# Mutating a nanobody against a NifB/NifX family protein

The target was a NifB/NifX family molybdenum-iron cluster-binding protein from Sporomusaceae: MARKVAIASSDGVFINQHFGRAQQFQIYALDAQLQKFVLEEVRQTQGICSQQQHQPSLLSEKVAALSDCQMVLASRIGPGAADALLERGIEPYVVADFIEDALEKIAVFWQRQRRFFS

The starting nanobody, numbered sequentially along its chain, was: DVQLVESGGGLVQPGGSLRLSCAASGRTFSKRTMGWFRQAPGKEREFVVAILSDGSIYDAVSLEGRFTISRDNAKNTVYLQINSLRPEDTAVYYCASINPLLLLGYSDADGLTYWGQGTLVTVSS

In silico complex, binder last:
């Protein structure tokens, strides 16, 4: 199971971008052998300005571009974007933290979960 | 736009059991992380258990074995089964639709977490 986190960041250090306006996402994948997240790619996306937020196809395309990720971390996520992410099975999280610290906490959280067999 | 209504609280004797229900509204219920929290008199609200959208369960280690969460997506309902009740379990129990990072100490200032009004469970000796 690939566990990926998309992070809205302009500098690769801090979670500093609004989801809708972000033009790139740092895509981290959990390496099961290392038990830590490793940067897989920096993925380019179209920024959506406030005037374009009434164009659902632009939001849908942005969300679809992240459909391989289980979580999205951004400094802000609007309610419409959060709903669109949830509809695609992508958990939206508003986080103001250093990327490394956030990913360490998420890795611990994922290790601690009990799971139902599906 | 999520509304949560808890029910099933009441007075029980030590060693008893109780099943709480949480009726939820909202078109994305099946995709949300749902959880139970409790707040005893004079104490801060504490996490009890959560069920993620993929069915994974995350629970408070100190409560192992006595608190069982389940969800019924057809009824938009989350349940909490509480067994072997003790006086220290006396609290108001809250259902929540949560951002799970709240359990790691992050703020949810964007309003993605929704709380019910709570249901009182009293365990009398």
């Amino acid at each position: 199971m690939a566990r990926k986190v998309a992070i809205a960041s302009s500098d690769g250090v801090f979670i500093n971008q609004h989801f809708g306006r972000a033009q790139q996402f740092q895509i981290y994948a959990l390496d099961a052998q290392l038990q830590k997240f490793v940067l897989e790619e920096v993925r380019q996306t179209q920024g959506i300005c406030s005037q374009q937020q009434h164009q659902p196809s632009l939001l849908s395309e942005k969300v679809a571009a992240l459909s391989d990720c289980q979580m999205v971390l951004a400094s802000r996520i609007g309610p419409g974007a959060a709903d669109a992410l949830l509809e695609r099975g992508i958990e939206p999280y508003v986080v103001a933290d250093f990327i490394e610290d956030a990913l360490e906490k998420i890795a611990v959280f994922w290790q601690r979960q009990r799971r139902f067999f599906s | 736009d999520v509304q949560l209504v808890e029910s099933g609280g009441g007075l029980v004797q030590p060693g008893g059991s109780l099943r709480l229900s949480c009726a939820a509204s909202g078109r994305t219920f099946s995709k949300r992380t749902m959880g139970w929290f409790r707040q005893a008199p004079g104490k801060e609200r504490e996490f009890v258990v959560a069920i993620l959208s993929d069915g994974s369960i995350y629970d408070a280690v100190s409560l192992e074995g006595r608190f069982t969460i389940s969800r019924d997506n057809a009824k938009n309902t989350v349940y909490l089964q509480i067994n072997s009740l003790r006086p220290e379990d006396t609290a108001v129990y809250y259902c929540a639709s949560i951002n799970p990072l709240l359990l790691l100490g992050y703020s949810d200032a964007d309003g993605l977490t929704y709380w019910g009004q709570g249901t009182l469970v009293t365990v009398s000796s």

All structures and binding effects described here were predicted by computation, not measured in a laboratory.

1. T28K+I57D+D59W loosened the binder's predicted hold relative to the starting design, which remained the parent. Binder T28 had rested against target E87 and I57 against target F116, while D59 grazed target R114. Aspartate is a poor substitute for isoleucine beside an aromatic ring, but the mutant could not be placed reliably, so the cause was uncertain.

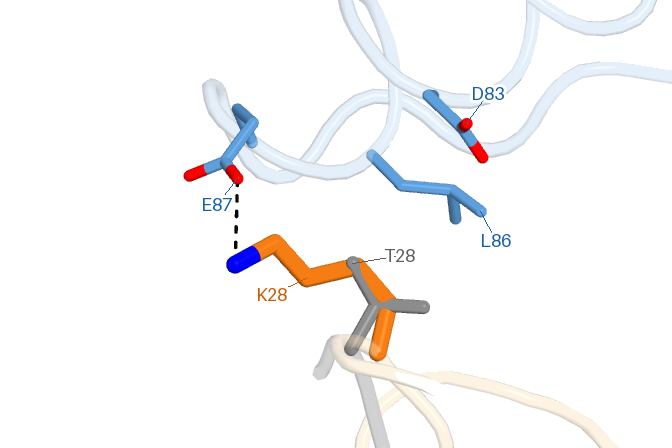
T28K near target D83, L86 and E87, with the old side chain gray, the new one orange and target residues blue. Only one of the repeated predictions is pictured each time, with dashes for its possible hydrogen bonds; a bond that most other predictions lack is treated as absent in the text.

2. With T28G+I57Y+L101Y, predicted affinity fell, and the parent stayed. Glycine removed the side chain beside target E87, and tyrosines replaced the aliphatic groups against target F116 and Y93. The rings may have been too bulky, although no dependable structure emerged to show it.

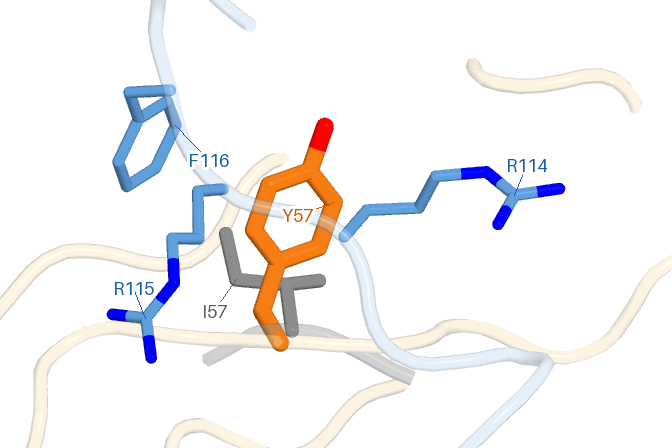
I57Y near target R114, R115 and F116.

3. L52F+S56D neither raised nor lowered predicted affinity appreciably and was not kept. In CDR2, L52 had touched target F109 and S56 target Q113. Whether the added ring or charge found a partner was unclear, because the binder's position was unresolved.

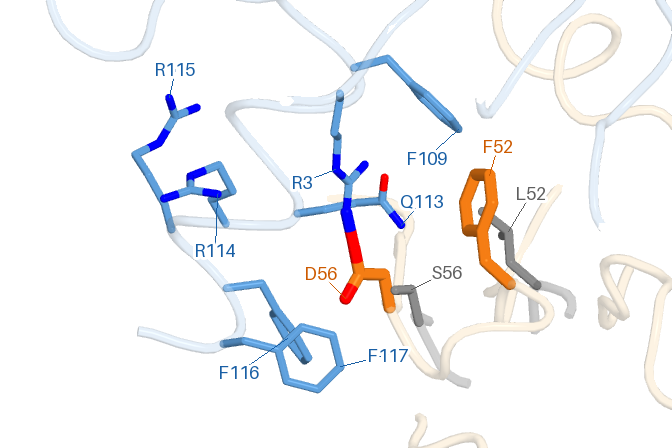
L52F+S56D near target F109, Q113 and R115.

4. For N99A+P100Y, predicted binding persisted at about the parent's level, so the parent stood. Both original CDR3 residues had lain against target Y93, with P100 also reaching target F109. Lacking a reliable placement, this candidate did not establish that either was dispensable.

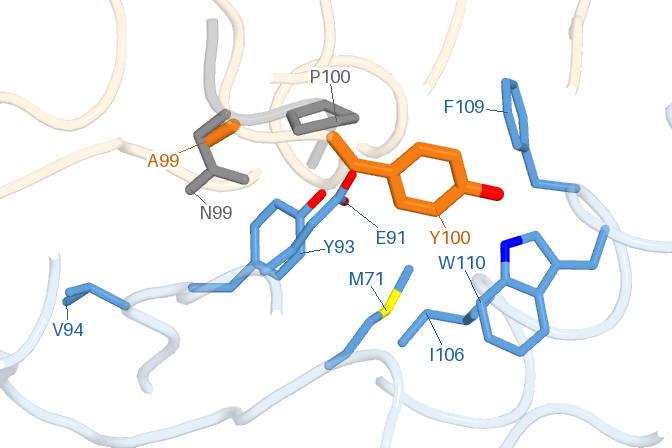
N99A+P100Y near target E91, Y93 and F109.

5. S53Y+S56H left the predicted hold looser and was dropped. Binder S53 had hydrogen-bonded to target E91, and S56 had adjoined target Q113. Rings may have fitted poorly where small serines had sat, though the new contacts could not be determined.

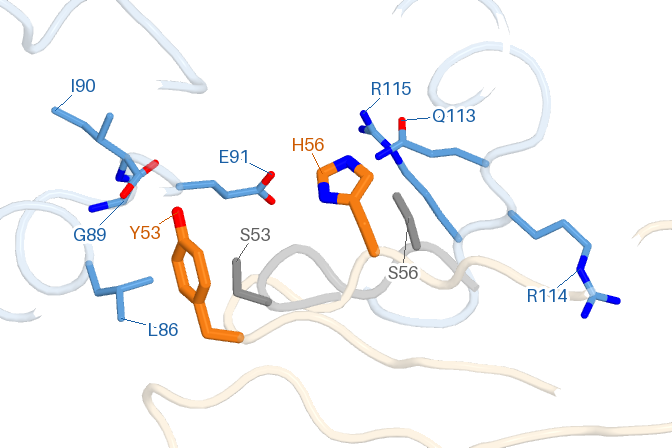
S53Y+S56H near target E91, Q113 and R114.

6. When T28R+D59S went in, predicted affinity dropped, and the parent stayed. Arginine might have paired with target E87, while serine removed a negative charge near target R114, but no trustworthy complex emerged. Both candidates with a positive residue at binder position 28 had now lost ground, each also replacing D59.

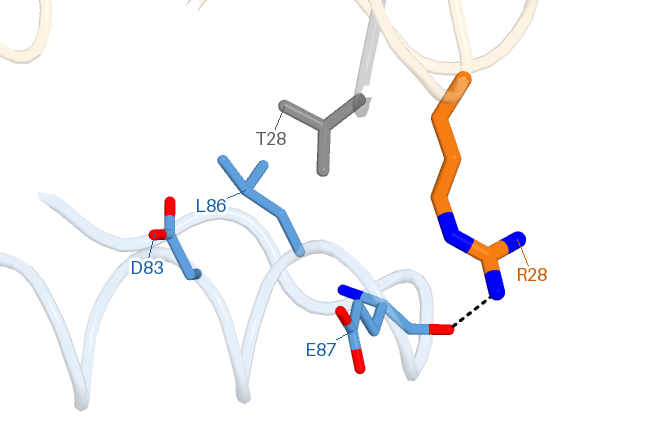
T28R near target D83, L86 and E87.

7. I98L+L101V+D110N raised predicted affinity greatly and became the parent. The mutated CDR3 residues changed their contacts little: L98 still had no steady partner, V101 stayed against target Y93, and N110 only brushed target V94.

The binder shifted, however. Its P100 gained contact with target E91, L103 with target F109, and L104 with target Y93, while T28 left target E87 and N99 left target Y93. The mutations may have helped the loop settle onto this largely hydrophobic surface, but none could be credited individually.

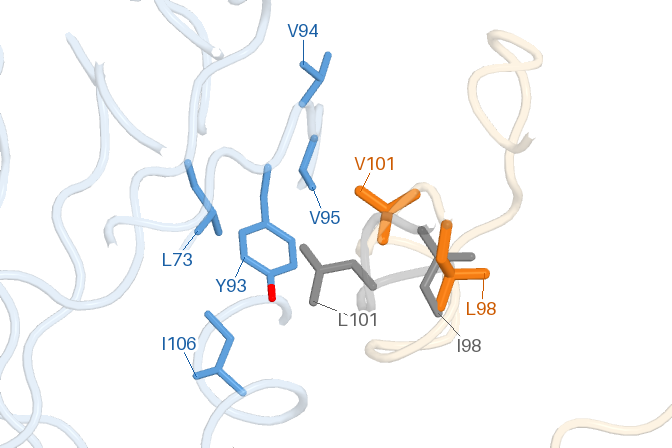
I98L+L101V near target Y93, V94 and V95.

8. For S53L+Y106H, predicted binding weakened sharply, and candidate 7 remained the parent. Binder Y106 had lain against target V95, D97 and K105 and hydrogen-bonded to D97. Histidine is shorter, and leucine lacks the hydroxyl that S53 had offered target E91. Either loss could have mattered; the mutant's placement was uncertain.

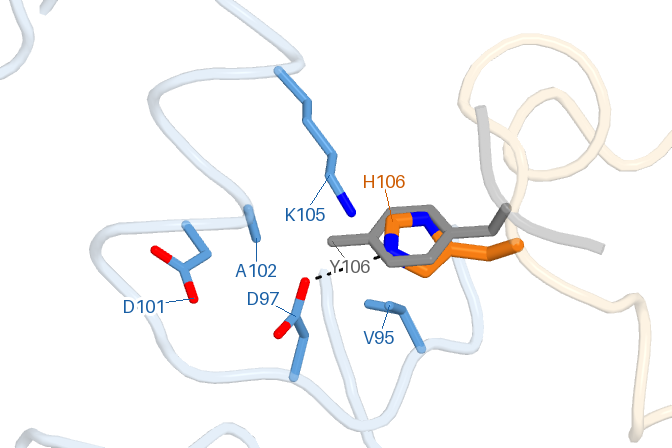
Y106H near target V95, D97 and K105.

9. S53W+Y106Q left the predicted hold far looser and was discarded without a settled structure. Glutamine can hydrogen-bond but offers no aromatic face to target V95 and K105, while tryptophan added considerable bulk beside target E91. The same two positions had changed again, so their effects remained entangled.

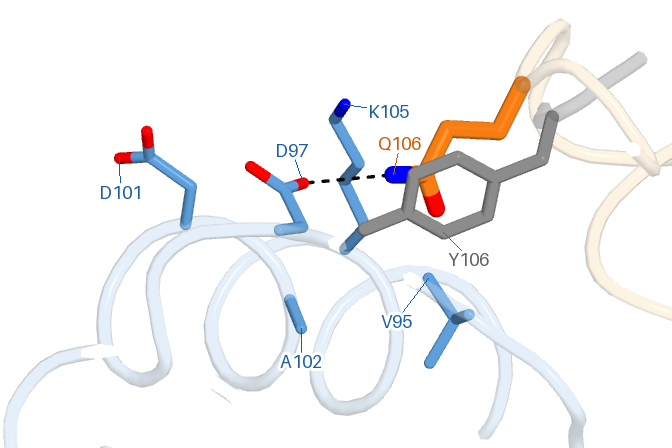
Y106Q near target V95, D97 and K105.

10. With D54Y+L103Y+Y106E, predicted affinity fell steeply, and the parent stayed. The mutations removed binder D54's salt bridge to target R115, enlarged the side chain against target F109, and put a negative charge where Y106 had bonded to target D97. Repulsion was plausible, but the modelled complex was too uncertain to confirm it.

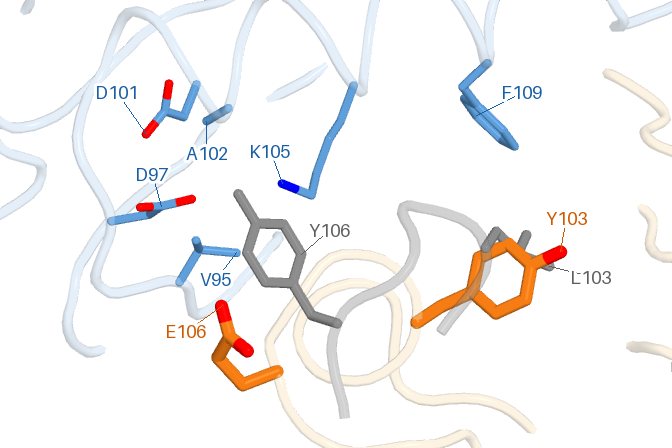
L103Y+Y106E, overlaid on the parent's pose, near target D97, K105 and F109.

11. T33S+L103I+N110S lowered predicted affinity and was not kept. Binder S33 preserved the hydrogen bond to target E91, I103 still met target F109, and S110 sat more closely against target V94. The unmutated D54 lost its salt bridge to target R115, but otherwise the contacts offered little explanation.

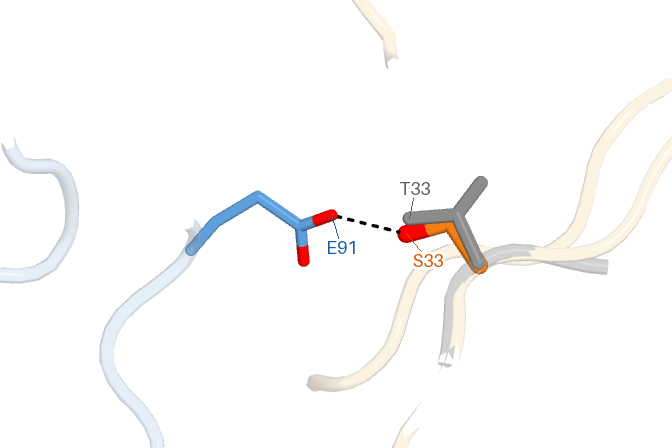
T33S beside target E91.

12. For L102I+A109V, predicted binding grew much stronger, making this the parent. Binder I102, like the leucine before it, had no steady partner. V109 reached target V94, which alanine had not, plausibly adding hydrophobic contact.

Binder N99 also regained target Y93 and hydrogen-bonded to the backbone of target P92, and L52 met target Q113. The gain came despite losing the S53 hydrogen bond to target E91 and the D54 salt bridge to target R115, suggesting that neither was essential.

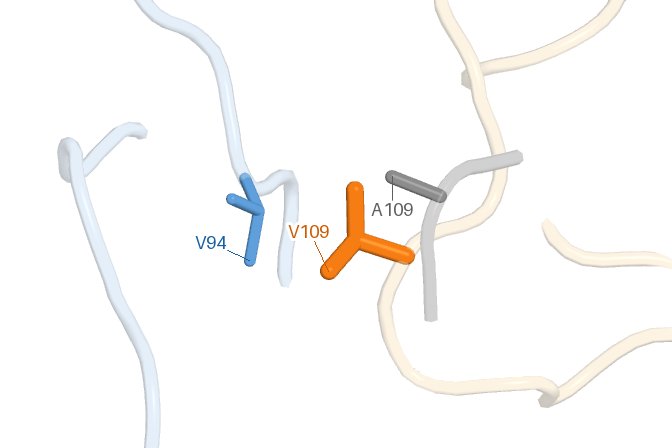
A109V beside target V94, with the previous binder overlaid on the new pose.

13. V109A+N110D left the predicted hold much looser, so candidate 12 stayed the parent. These reversions removed binder V109's contact with target V94 and a hydrogen bond that N110 made in the parent to the backbone of target I77. Unlike asparagine, a charged aspartate side chain cannot donate such a bond.

The binder moved, losing N99's bond to target P92 and D59's salt bridge to target R114. New hydrogen bonds from binder S53 and S56 to target E91 and Q113 apparently did not compensate.

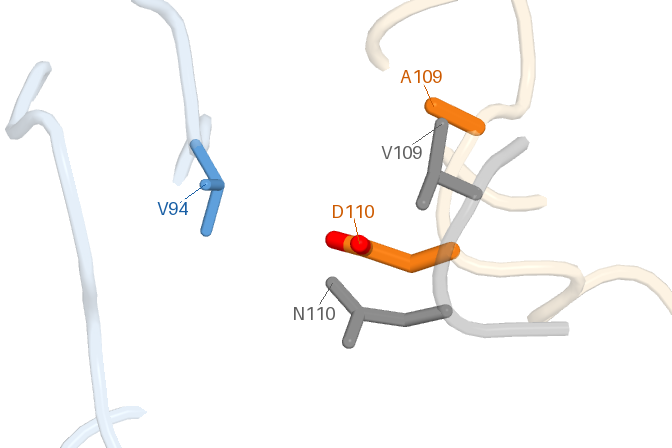
V109A+N110D near target V94, with the parent overlaid on the new pose.

14. When L104K+Y106W went in, predicted affinity fell sharply, and the parent stood. Binder L104 had nestled among target Y93, K105, I106 and F109, an unpromising place for a positive charge. Tryptophan kept an aromatic ring but lacked Y106's hydroxyl, and that tyrosine had bonded to target D97 and K105. Without a reliable structure, both explanations remained inferences.

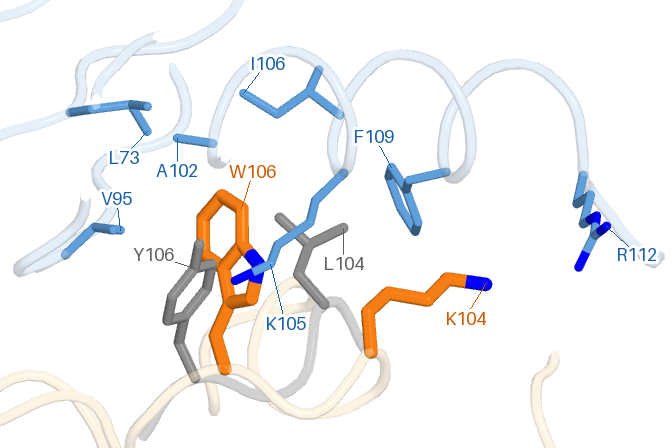
L104K+Y106W near target V95, K105, I106 and F109.

15. Y58F+N110F+L112M greatly lowered predicted affinity and was dropped. Binder Y58 had contacted target F109, R112 and Q113 and hydrogen-bonded to R112; F58 merely grazed R112. F110 touched target R76 and V94 but lost the bond to target I77, and M112 exchanged target L86 for V94 while keeping P92.

The shifted binder also lost its links to target R114 and the P92 backbone. These polar losses may have outweighed new CDR1 contacts with target D83 and L86.

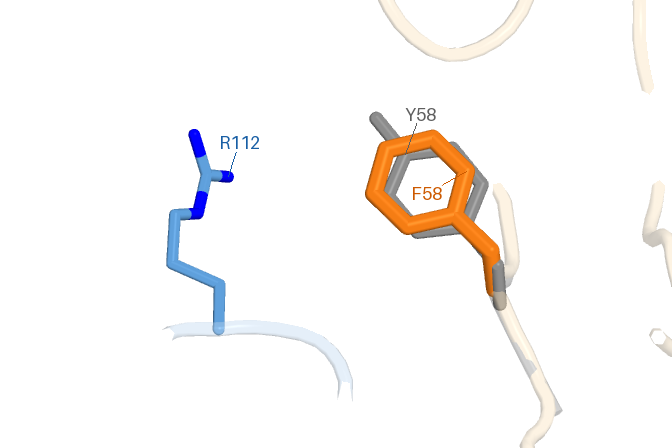
Y58F beside target R112, with the parent overlaid on the new pose.

16. For K31L+D108N, predicted binding strengthened, and both mutations were kept. Binder K31 had only skimmed target L86, E87, G89 and E91, whereas L31 settled against L86 and E87, plausibly a better match for that nonpolar leucine. Position 108 had no steady partner before or after, though its contribution could not be excluded.

The binder shifted, bringing R27 into a salt bridge with target D83 and against target E87. Binder T33 lost its bond to target E91, and L52 left target F109 and Q113.

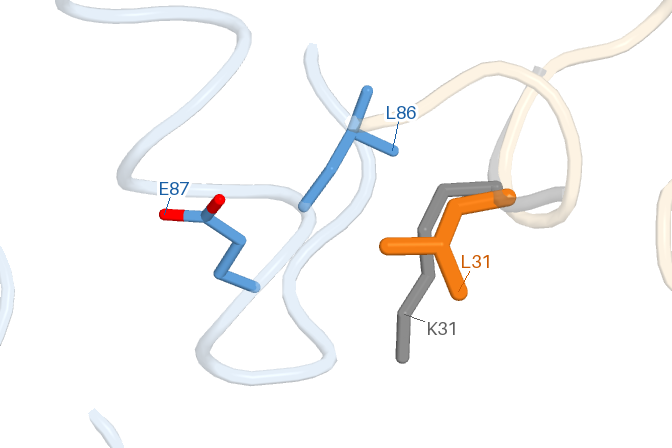
K31L near target L86 and E87, with the previous binder overlaid on the new pose.

Candidate 16 was the best overall, with a confidently modelled interface and far stronger predicted binding than the start. It carried K31L+I98L+L101V+L102I+D108N+A109V+D110N: DVQLVESGGGLVQPGGSLRLSCAASGRTFSLRTMGWFRQAPGKEREFVVAILSDGSIYDAVSLEGRFTISRDNAKNTVYLQINSLRPEDTAVYYCASLNPVILLGYSNVNGLTYWGQGTLVTVSS

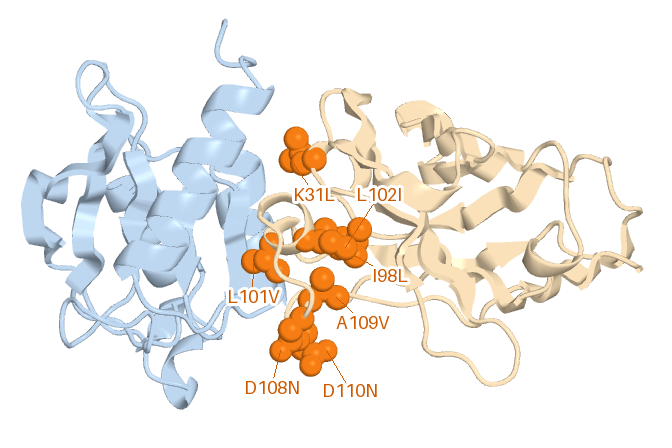
The final complex, with the target pale blue, the binder pale orange and side chains differing from the start as orange spheres.

The predictions favored a largely nonpolar CDR3 covering the target's E91–V95 strand and neighboring helix. Binder P100, V101, L103, L104 and L112 together covered target P92, Y93, V94, V95, I106 and F109, while N99 hydrogen-bonded to the target V94 backbone. Tyrosine suited binder position 106, offering a ring to target V95 and K105 and a hydroxyl to target D97. In CDR1, binder R27 and R32 paired with target D83, R27 also with E87, T28 hydrogen-bonded to D83, and L31 lay against target L86. Binder V109 and N110 were favored too, although neither was among the final model's main contacts, and nor was any CDR2 residue.

The predictions argued against replacing binder Y106 or N110, putting a charge at 104, or enlarging S53. Every candidate carried several mutations, so these cautions rested on combinations, not isolated effects.